# Mutating a nanobody against phosphoribosylpyrophosphate synthetase

The target was phosphoribosylpyrophosphate synthetase from Bacteroidota, possibly a single domain of it.

Target sequence: MKNYDTLSEAINDLISNGYTYDFNLHQDCIKCASISIEIHPEDFEVDEFYRFEGMSSTDDNSILYAISSKNGIKGLLVDAYGVYSENLNEKMIQKLKMKH

Starting nanobody, numbered sequentially like the target: QVQLQESGGGLVQAGGSLRLSCAASGITVRGKVMAWYRQTPGKQRERIAIIFPNGSADYVDSVKGRFTISRDDAKNTMYLQMNSLIPEDTAVYYCNLHVEVNRISIEFWGRGTQVTVSS

Modelled complex:
């Protein structure tokens, strides 16, 4: 597990390691808008994750996921801590929570 | 300089087959997402098939079962096998290569190849 000082540092390093797609979190899947696909929990794995915590604001709290899909694309998902947990279905929670 | 060159288009009778090729130069296709689009005059360009780095593919309903997208990464080339052609398949067919760089989406396009299906 690498140690990064900032979210930007982690993103830049992971991009250099092939995580070049940008994923968005949804209730039952992740989506890649640039190629208009969605990837369900059974079709992706979380390879690495990192937490970044701010001093006084929830806007500074985030989790960065490095994700590989079965179809062979790799990308990043940034999740503001706690914002999406109430909206995720059980399979998504289990897939992402196991890596916390 | 990145170039995508389509070939294999032409005139064919309904029920016939064509195989389109897209040869890439200036960029390696291995590990990248590629797609075929088509466009008829006065309409927006539509994606009809997409192929992923592992060779898996997805299709719009109108071509599913008749068209097959494939890739040969060693030849730096993508293909579209088009079977059971109908006049509604008449269009300019475009090769597309998608690249994500630092969270910025970059697309490369070929010049297109005309496919005309006569009744």
């Amino acid at each position: 597990m690498k140690n990064y000082d900032t979210l930007s540092e982690a993103i830049n390093d992971l991009i250099s390691n092939g995580y070049t797609y940008d994923f968005n979190l949804h209730q039952d899947c992740i989506k890649c808008a640039s190629i208009s696909i969605e990837i369900h929990p059974e079709d992706f794995e979380v390879d690495e994750f990192y937490r970044f915590e701010g001093m006084s604001s929830t806007d500074d709290n985030s989790i960065l996921y490095a994700i590989s899909s079965k179809n062979g694309i790799k990308g990043l998902l940034v999740d503001a801590y706690g914002v999406y947990s109430e909206n995720l279905n059980e399979k998504m929670i289990q897939k992402l929570k196991m890596k916390h | 300089q990145v170039q995508l060159q389509e070939s294999g288009g032409g005139l064919v009778q309904a029920g016939g087959s064509l195989r389109l090729s897209c040869a890439a130069s200036g960029i390696t296709v291995r590990g990248k997402v590629m797609a075929w689009y088509r466009q008829t005059p006065g309409k927006q360009r539509e994606r009809i098939a997409i192929i992923f780095p592992n060779g898996s593919a997805d299709y719009v309903d109108s071509v599913k079962g008749r068209f097959t997208i494939s890739r040969d990464d060693a030849k730096n080339t993508m293909y579209l096998q088009m079977n059971s052609l109908i006049p509604e398949d008449t269009a300019v067919y475009y090769c597309n290569l998608h690249v994500e760089v630092n969270r910025i989406s970059i697309e490369f396009w070929g010049r297109g190849t005309q496919v005309t299906v006569s009744s």

Every structure and change in binding described here was computed, not measured.

## E100K

E100K, in the nanobody's CDR3, underperformed the starting design in silico. Glu100 had rested against the target's Thr20 and Tyr21 and hydrogen-bonded to its Ser34, all loop residues. With lysine, the complex could not be modelled reliably. A longer, positive side chain that cannot accept a hydrogen bond was probably a poor match for this site.

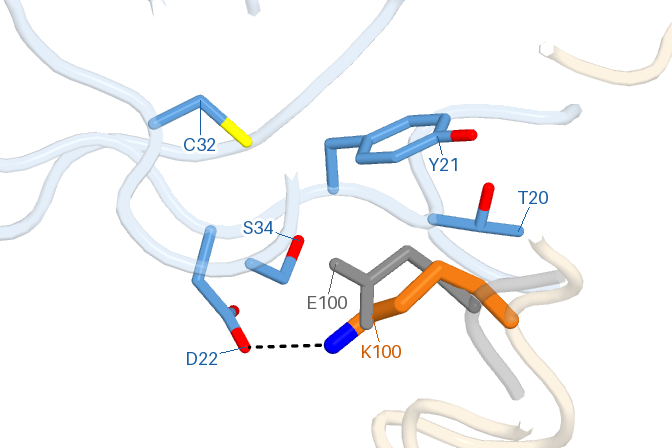
E100K near the target's Thr20, Tyr21 and Ser34, with the old side chain gray, the new one orange and target residues blue. Only one of the repeated predictions is pictured each time, with dashes for its possible hydrogen bonds; the discussion ignores those that don't recur across predictions.

## S105L

The CDR3 mutation S105L was predicted to be neutral. Ser105 had only grazed the target's Ser34, whereas leucine settled against it. A small polar residue offers leucine little hydrophobic surface, which may be why closer contact earned nothing. Serine stayed.

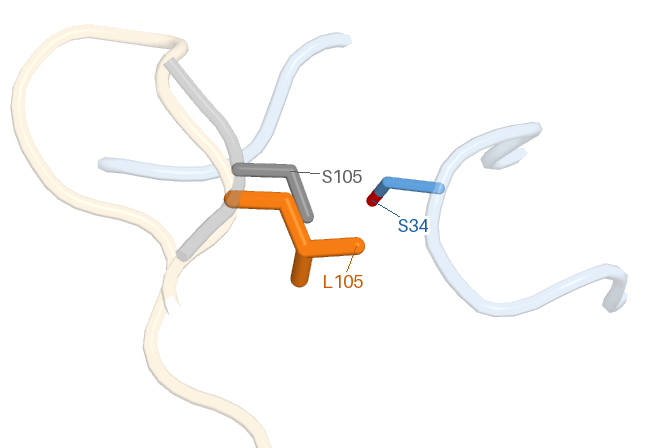
S105L beside the target's Ser34.

## P53H, N102F and S105H

Combining P53H in CDR2 with N102F and S105H in CDR3 came out behind in the prediction. Pro53 had leaned on the target's Ile73, while Asn102 and Ser105 had brushed its Ile15 and Ser34, respectively. The three bulkier rings left the binding arrangement uncertain, and none could be blamed individually.

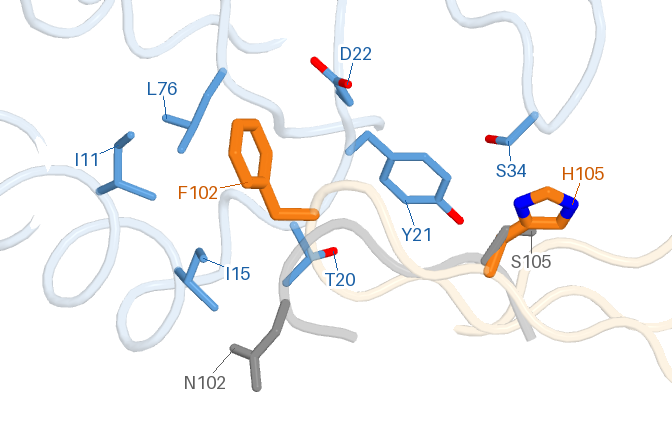
N102F and S105H, with target residues including Ile15 and Ser34.

## H98D

With H98D in CDR3, predicted affinity fell. His98 had nestled against the target's Tyr21, Ser34 and Ile35, hydrogen-bonding to the serine. The aspartate variant had no dependable placement on the target. Losing the ring and putting a charge beside aromatic and aliphatic side chains could both have been costly.

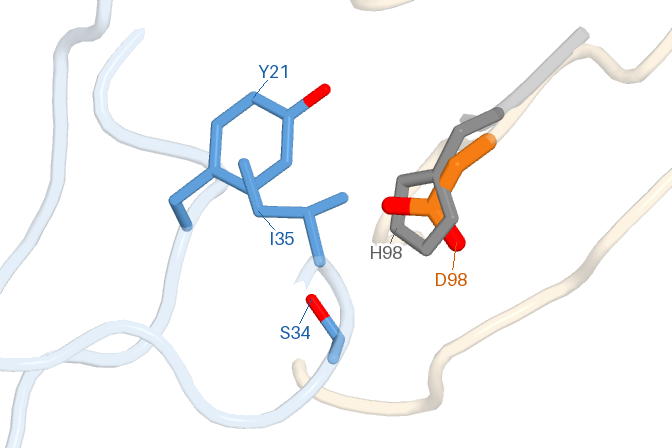
H98D with the target's Tyr21, Ser34 and Ile35.

## N102M

N102M left predicted affinity about level. Methionine lay against Ile15, on a target helix that asparagine had scarcely reached, and the nanobody's Glu100 gained a backbone hydrogen bond with the target's Thr20. Even this chemically sensible pairing of hydrophobic side chains brought no net benefit, so the starting sequence remained the working design.

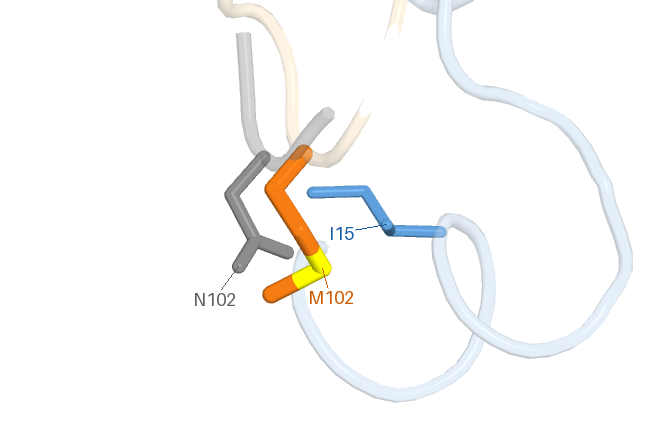
N102M beside the target's Ile15.

## I50F, E100Q and R103S

The modelled interface deteriorated when I50F in CDR2 was joined by E100Q and R103S in CDR3. Ile50 had been at the fringe of the target's Ile35, Glu100 had engaged its Thr20, Tyr21 and Ser34, and Arg103 had lain against its Ile15. No trustworthy complex emerged, so added bulk at position 50 could not be separated from the changes in CDR3.

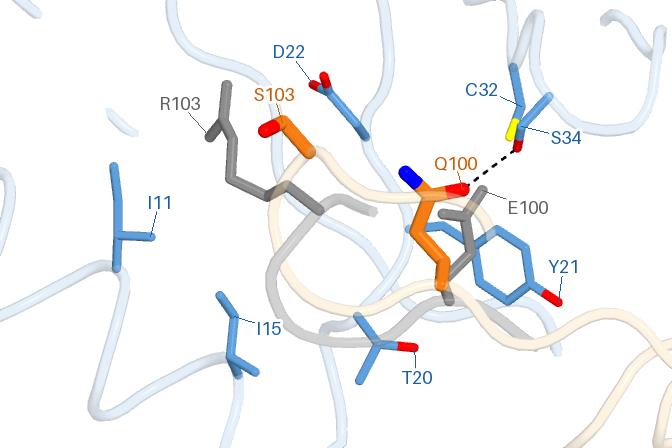
E100Q and R103S, with target residues including Ile15, Thr20, Tyr21 and Ser34.

## N102D

N102D outperformed the starting sequence in silico and became the working design. Aspartate, like asparagine, made only glancing contact with the target's Ile15. The differences lay nearby: the nanobody's His98 gained a hydrogen bond to the backbone of the target's Ser34, and its Arg103 was now modelled in a salt bridge with the target's Asp22. The new charge may have acted indirectly, by adjusting how CDR3 sat.

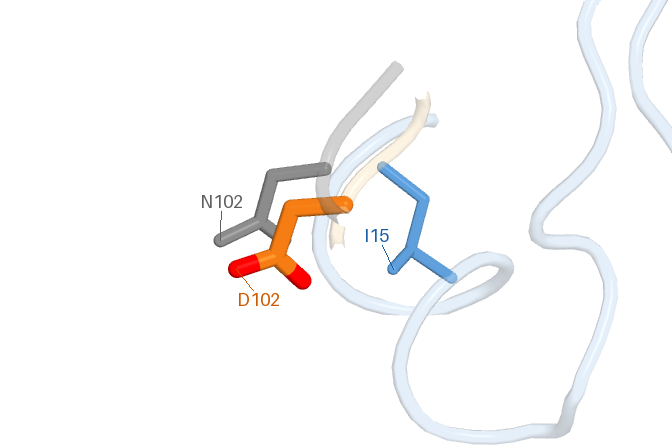
N102D next to the target's Ile15.

## F52M, P53T and R103M

Predicted affinity fell sharply with F52M and P53T in CDR2 plus R103M in CDR3. Phe52 had covered the target's Ile37 and Asn71, Pro53 its Gly72 and Ile73, and Arg103 had reached both Ile15 and Asp22. The variant could not be positioned with confidence. It gave up an aromatic ring, a backbone constraint and a salt bridge together, and any of these might have mattered.

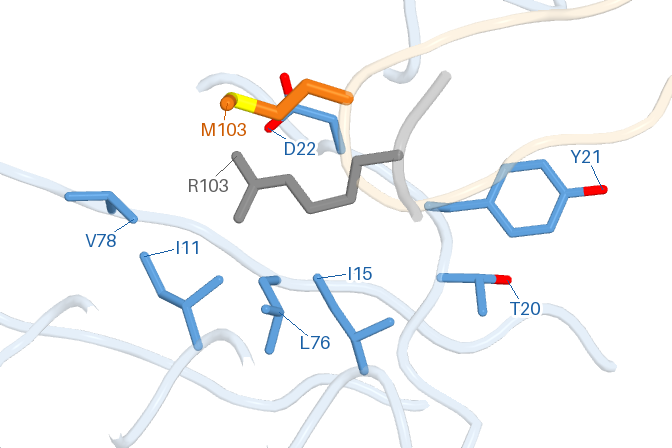
R103M, with the variant laid onto the earlier design's pose, near target residues including Ile15 and Asp22.

## V33P

V33P, in CDR1, was predicted to be deleterious. Valine had contacted the target's Ile35, and proline kept that contact while adding Tyr21 and Ile73. The contacts alone did not explain the loss. Proline restricts the backbone and removes its amide hydrogen, so it may have fitted the nanobody's own structure less comfortably.

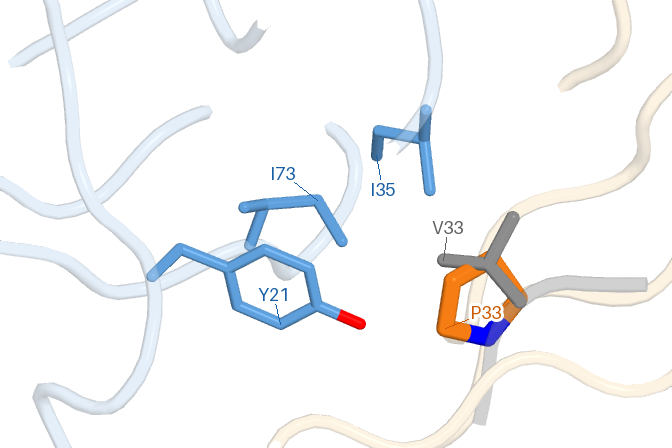
V33P among the target's Tyr21, Ile35 and Ile73.

## E100Q

Made alone on the N102D background, E100Q came out ahead in the prediction and was carried forward. Glutamine preserved glutamate's contacts with the target's Thr20, Tyr21 and Ser34 and added a hydrogen bond to the Thr20 backbone, plausibly because an amide can donate as well as accept.

The nanobody's His98 traded its hydrogen bond to the Ser34 backbone for one to Tyr21, and its Asp102 closed in on the target's Ile15. In hindsight, I50F or R103S looked the likelier liability in the earlier combination, although that background had lacked Asp102.

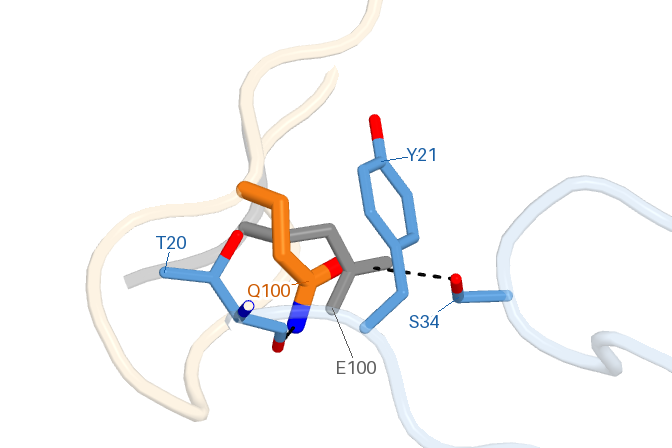
E100Q with the target's Thr20, Tyr21 and Ser34.

## Q100F

Q100F underperformed the glutamine design in silico. Phenylalanine touched the target's Thr20, Tyr21, Asp22 and Ser34, but could not make glutamine's hydrogen bonds to Thr20 and Ser34. The bond from the nanobody's His98 to Tyr21 also disappeared, as did the packing of its Asp102 on Ile15. Broader contact apparently could not replace the polar interactions.

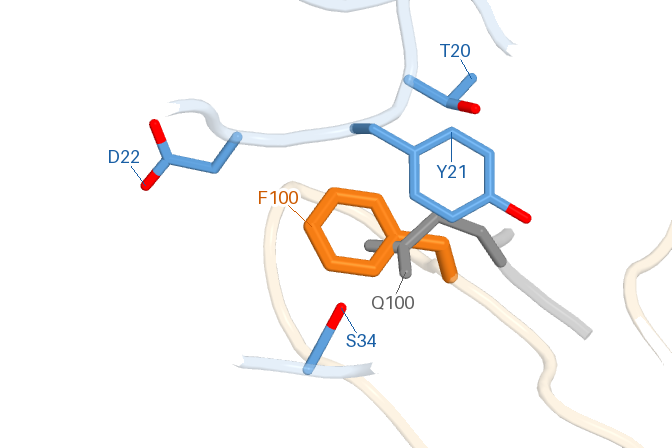
Q100F with the target's Thr20, Tyr21, Asp22 and Ser34.

## G55D, Q100E and E107D

The modelled interface improved greatly with G55D in CDR2 and Q100E and E107D in CDR3, and this variant became the working design. Neither position 55 nor position 107 held a steady contact with the target, before or after. The restored glutamate kept the packing on the target's Thr20 and Tyr21 and the hydrogen bond to Ser34, but gave up the bond to the Thr20 backbone. The nanobody's His98 also lost its bond to Tyr21, and Asp102 eased away from Ile15.

These contacts did not account for the gain. Since glutamine had previously outperformed glutamate in silico, one or both new aspartates probably contributed, perhaps through loop shape or longer-range electrostatics, but neither was tested alone.

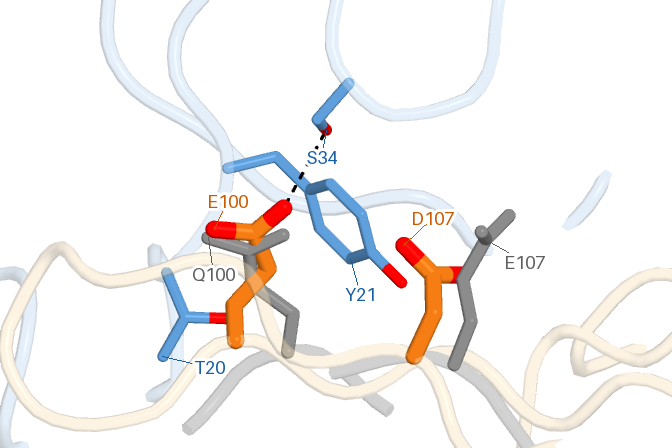
Q100E and E107D, with the target's Thr20, Tyr21 and Ser34.

## V33I

Predicted affinity fell with V33I. Like proline before it, isoleucine reached beyond the target's Ile35 to Tyr21 and Ile73. This time the nanobody's Pro53 lost its contact with Ile73, suggesting that the extra carbon intruded on a neighbour. Both replacements for valine touched more of the target, and both came out behind.

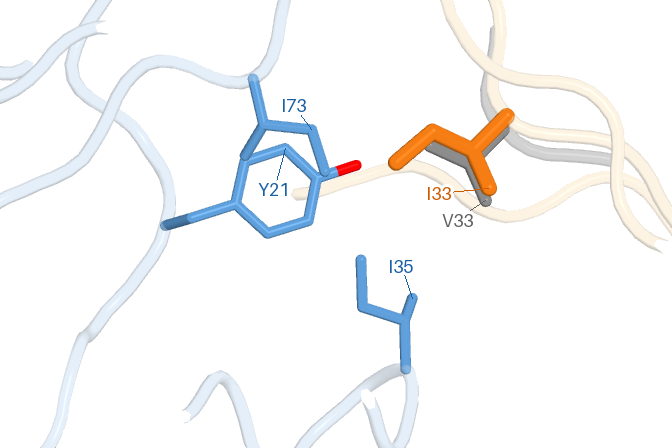
V33I among the target's Tyr21, Ile35 and Ile73.

## F52V, S56H and R103S

Together, F52V and S56H in CDR2 and R103S in CDR3 were predicted to be strongly deleterious. Phe52 had spanned the target's Ile37, Asn71 and Ile73, whereas valine retained only Asn71. His56 skimmed Asn71 much as serine had. Ser103 exchanged arginine's contact with the target's Ile15 for a hydrogen bond to the Thr20 backbone. Uncovering hydrophobic surface at both sites was a plausible cause, though the individual costs remained unknown.

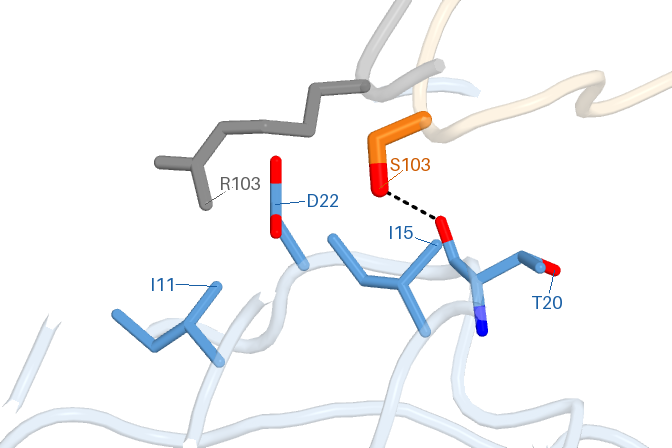
R103S with the target's Ile11, Ile15, Thr20 and Asp22.

## F52W

F52W came out far behind in the prediction. Tryptophan kept phenylalanine's contacts with the target's Ile37, Asn71 and Ile73 and extended to Ile35, which the nanobody's Val33 no longer touched. The larger ring seemed to displace an existing contact. With methionine and valine also appearing in unfavorable combinations, this hinted at a site closely matched to phenylalanine.

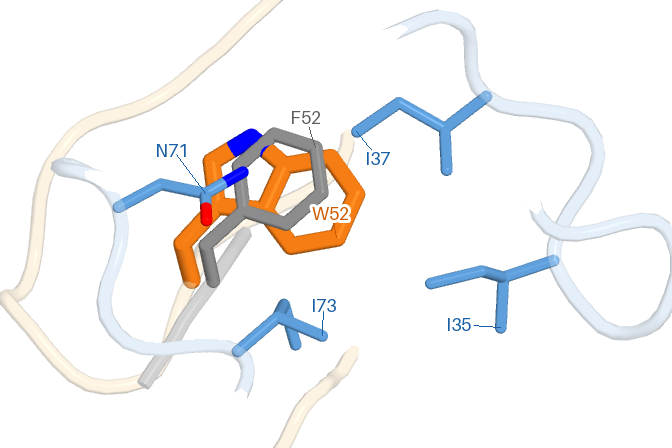
F52W with the target's Ile35, Ile37, Asn71 and Ile73.

## E100Y

The modelled interface deteriorated with E100Y. Tyrosine lay against the target's Thr20, Tyr21 and Ser34, but its hydroxyl did not reproduce glutamate's hydrogen bond to Ser34. As with phenylalanine, a rigid ring appeared less suitable here than a flexible side chain placing a polar group at the right distance.

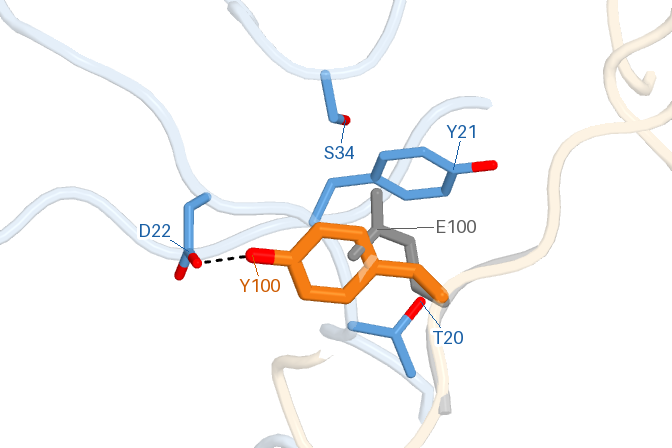
E100Y with the target's Thr20, Tyr21, Asp22 and Ser34.

## P53I

P53I underperformed by a wide margin in silico. Proline had fitted against Gly72 and Ile73 on a target strand, while isoleucine reached only Ile73. Next door, the nanobody's Asn54 lost its backbone-to-backbone hydrogen bond with the target's Asn71. Proline probably held CDR2 in the shape needed for that bond, which hydrophobicity alone could not do.

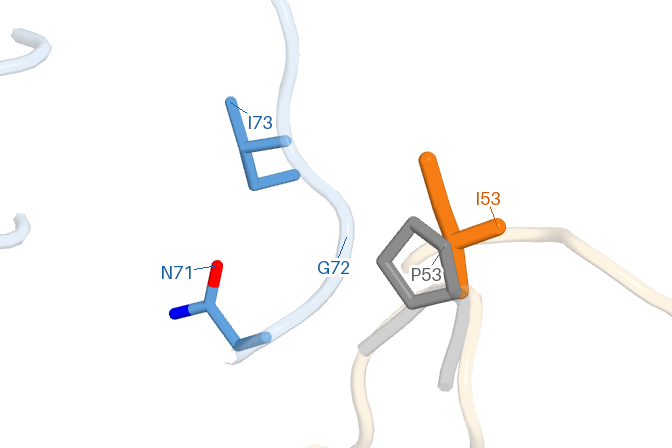
P53I with the target's Asn71, Gly72 and Ile73.

## H98W

H98W brought a steep fall in predicted affinity. In the working design, histidine had packed against the target's Tyr21, Ser34 and Ile35, while tryptophan yielded no reliable model of the complex. Since the smaller, charged aspartate had also been predicted to be deleterious, the site seemed to prefer a compact polar ring.

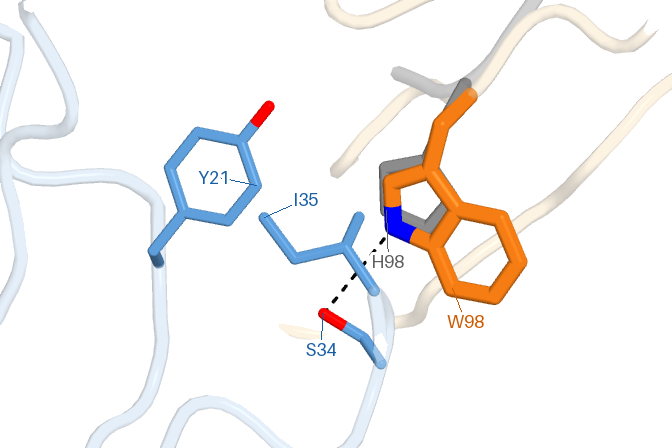
H98W with the target's Tyr21, Ser34 and Ile35.

## What this target wants from a binder

The best design carried G55D, N102D and E107D, with position 100 back at its original glutamate. It came out far ahead of the starting nanobody in the prediction, and its interface was modelled with confidence.

Final sequence: QVQLQESGGGLVQAGGSLRLSCAASGITVRGKVMAWYRQTPGKQRERIAIIFPNDSADYVDSVKGRFTISRDDAKNTMYLQMNSLIPEDTAVYYCNLHVEVDRISIDFWGRGTQVTVSS

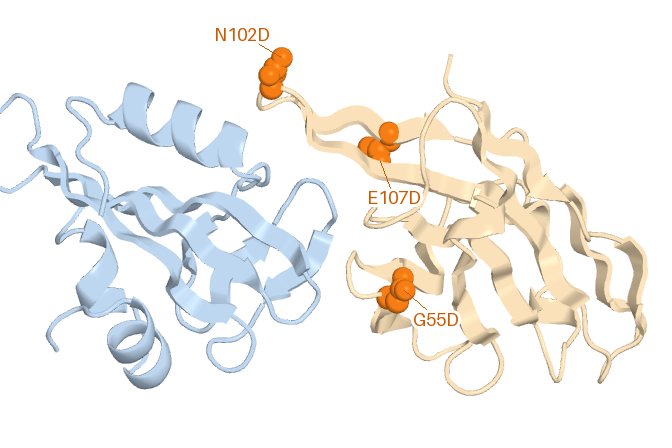
The whole final complex, with the target pale blue, the nanobody pale orange and side chains that differ from the start as orange spheres.

The predictions favor a close fit to the target's Ile35, Ile37 and Ile73, with the nanobody's Val33 on Ile35, Phe52 across Ile37, Asn71 and Ile73, and the rigid Pro53 against Gly72 and Ile73. Hydrogen bonds to the target's backbone accompanied this packing, from Asn54 to Lys70 and Asn71 and from the framework residue Arg47 to Ile35 and Ser36, although neither Asn54 nor Arg47 was mutated.

In CDR3, they favor histidine at 98, against the target's Tyr21, Ser34 and Ile35, and glutamate or glutamine at 100, where it can hydrogen-bond to Ser34. Arg103, on the target's Ile15, seems worth keeping, though it was only replaced in combinations. Aspartate is favored at 102 and, on joint evidence only, at 55 and 107, despite little or no direct contact.

The predictions argue against extra bulk at 33, 52 or 98, proline at 33, aspartate at 98, loss of Pro53, and lysine or an aromatic ring at 100. Hydrophobic additions at 102 and 105 were predicted to be neutral on their own. Touching more of this target was repeatedly no advantage, especially when it cost an existing contact or hydrogen bond.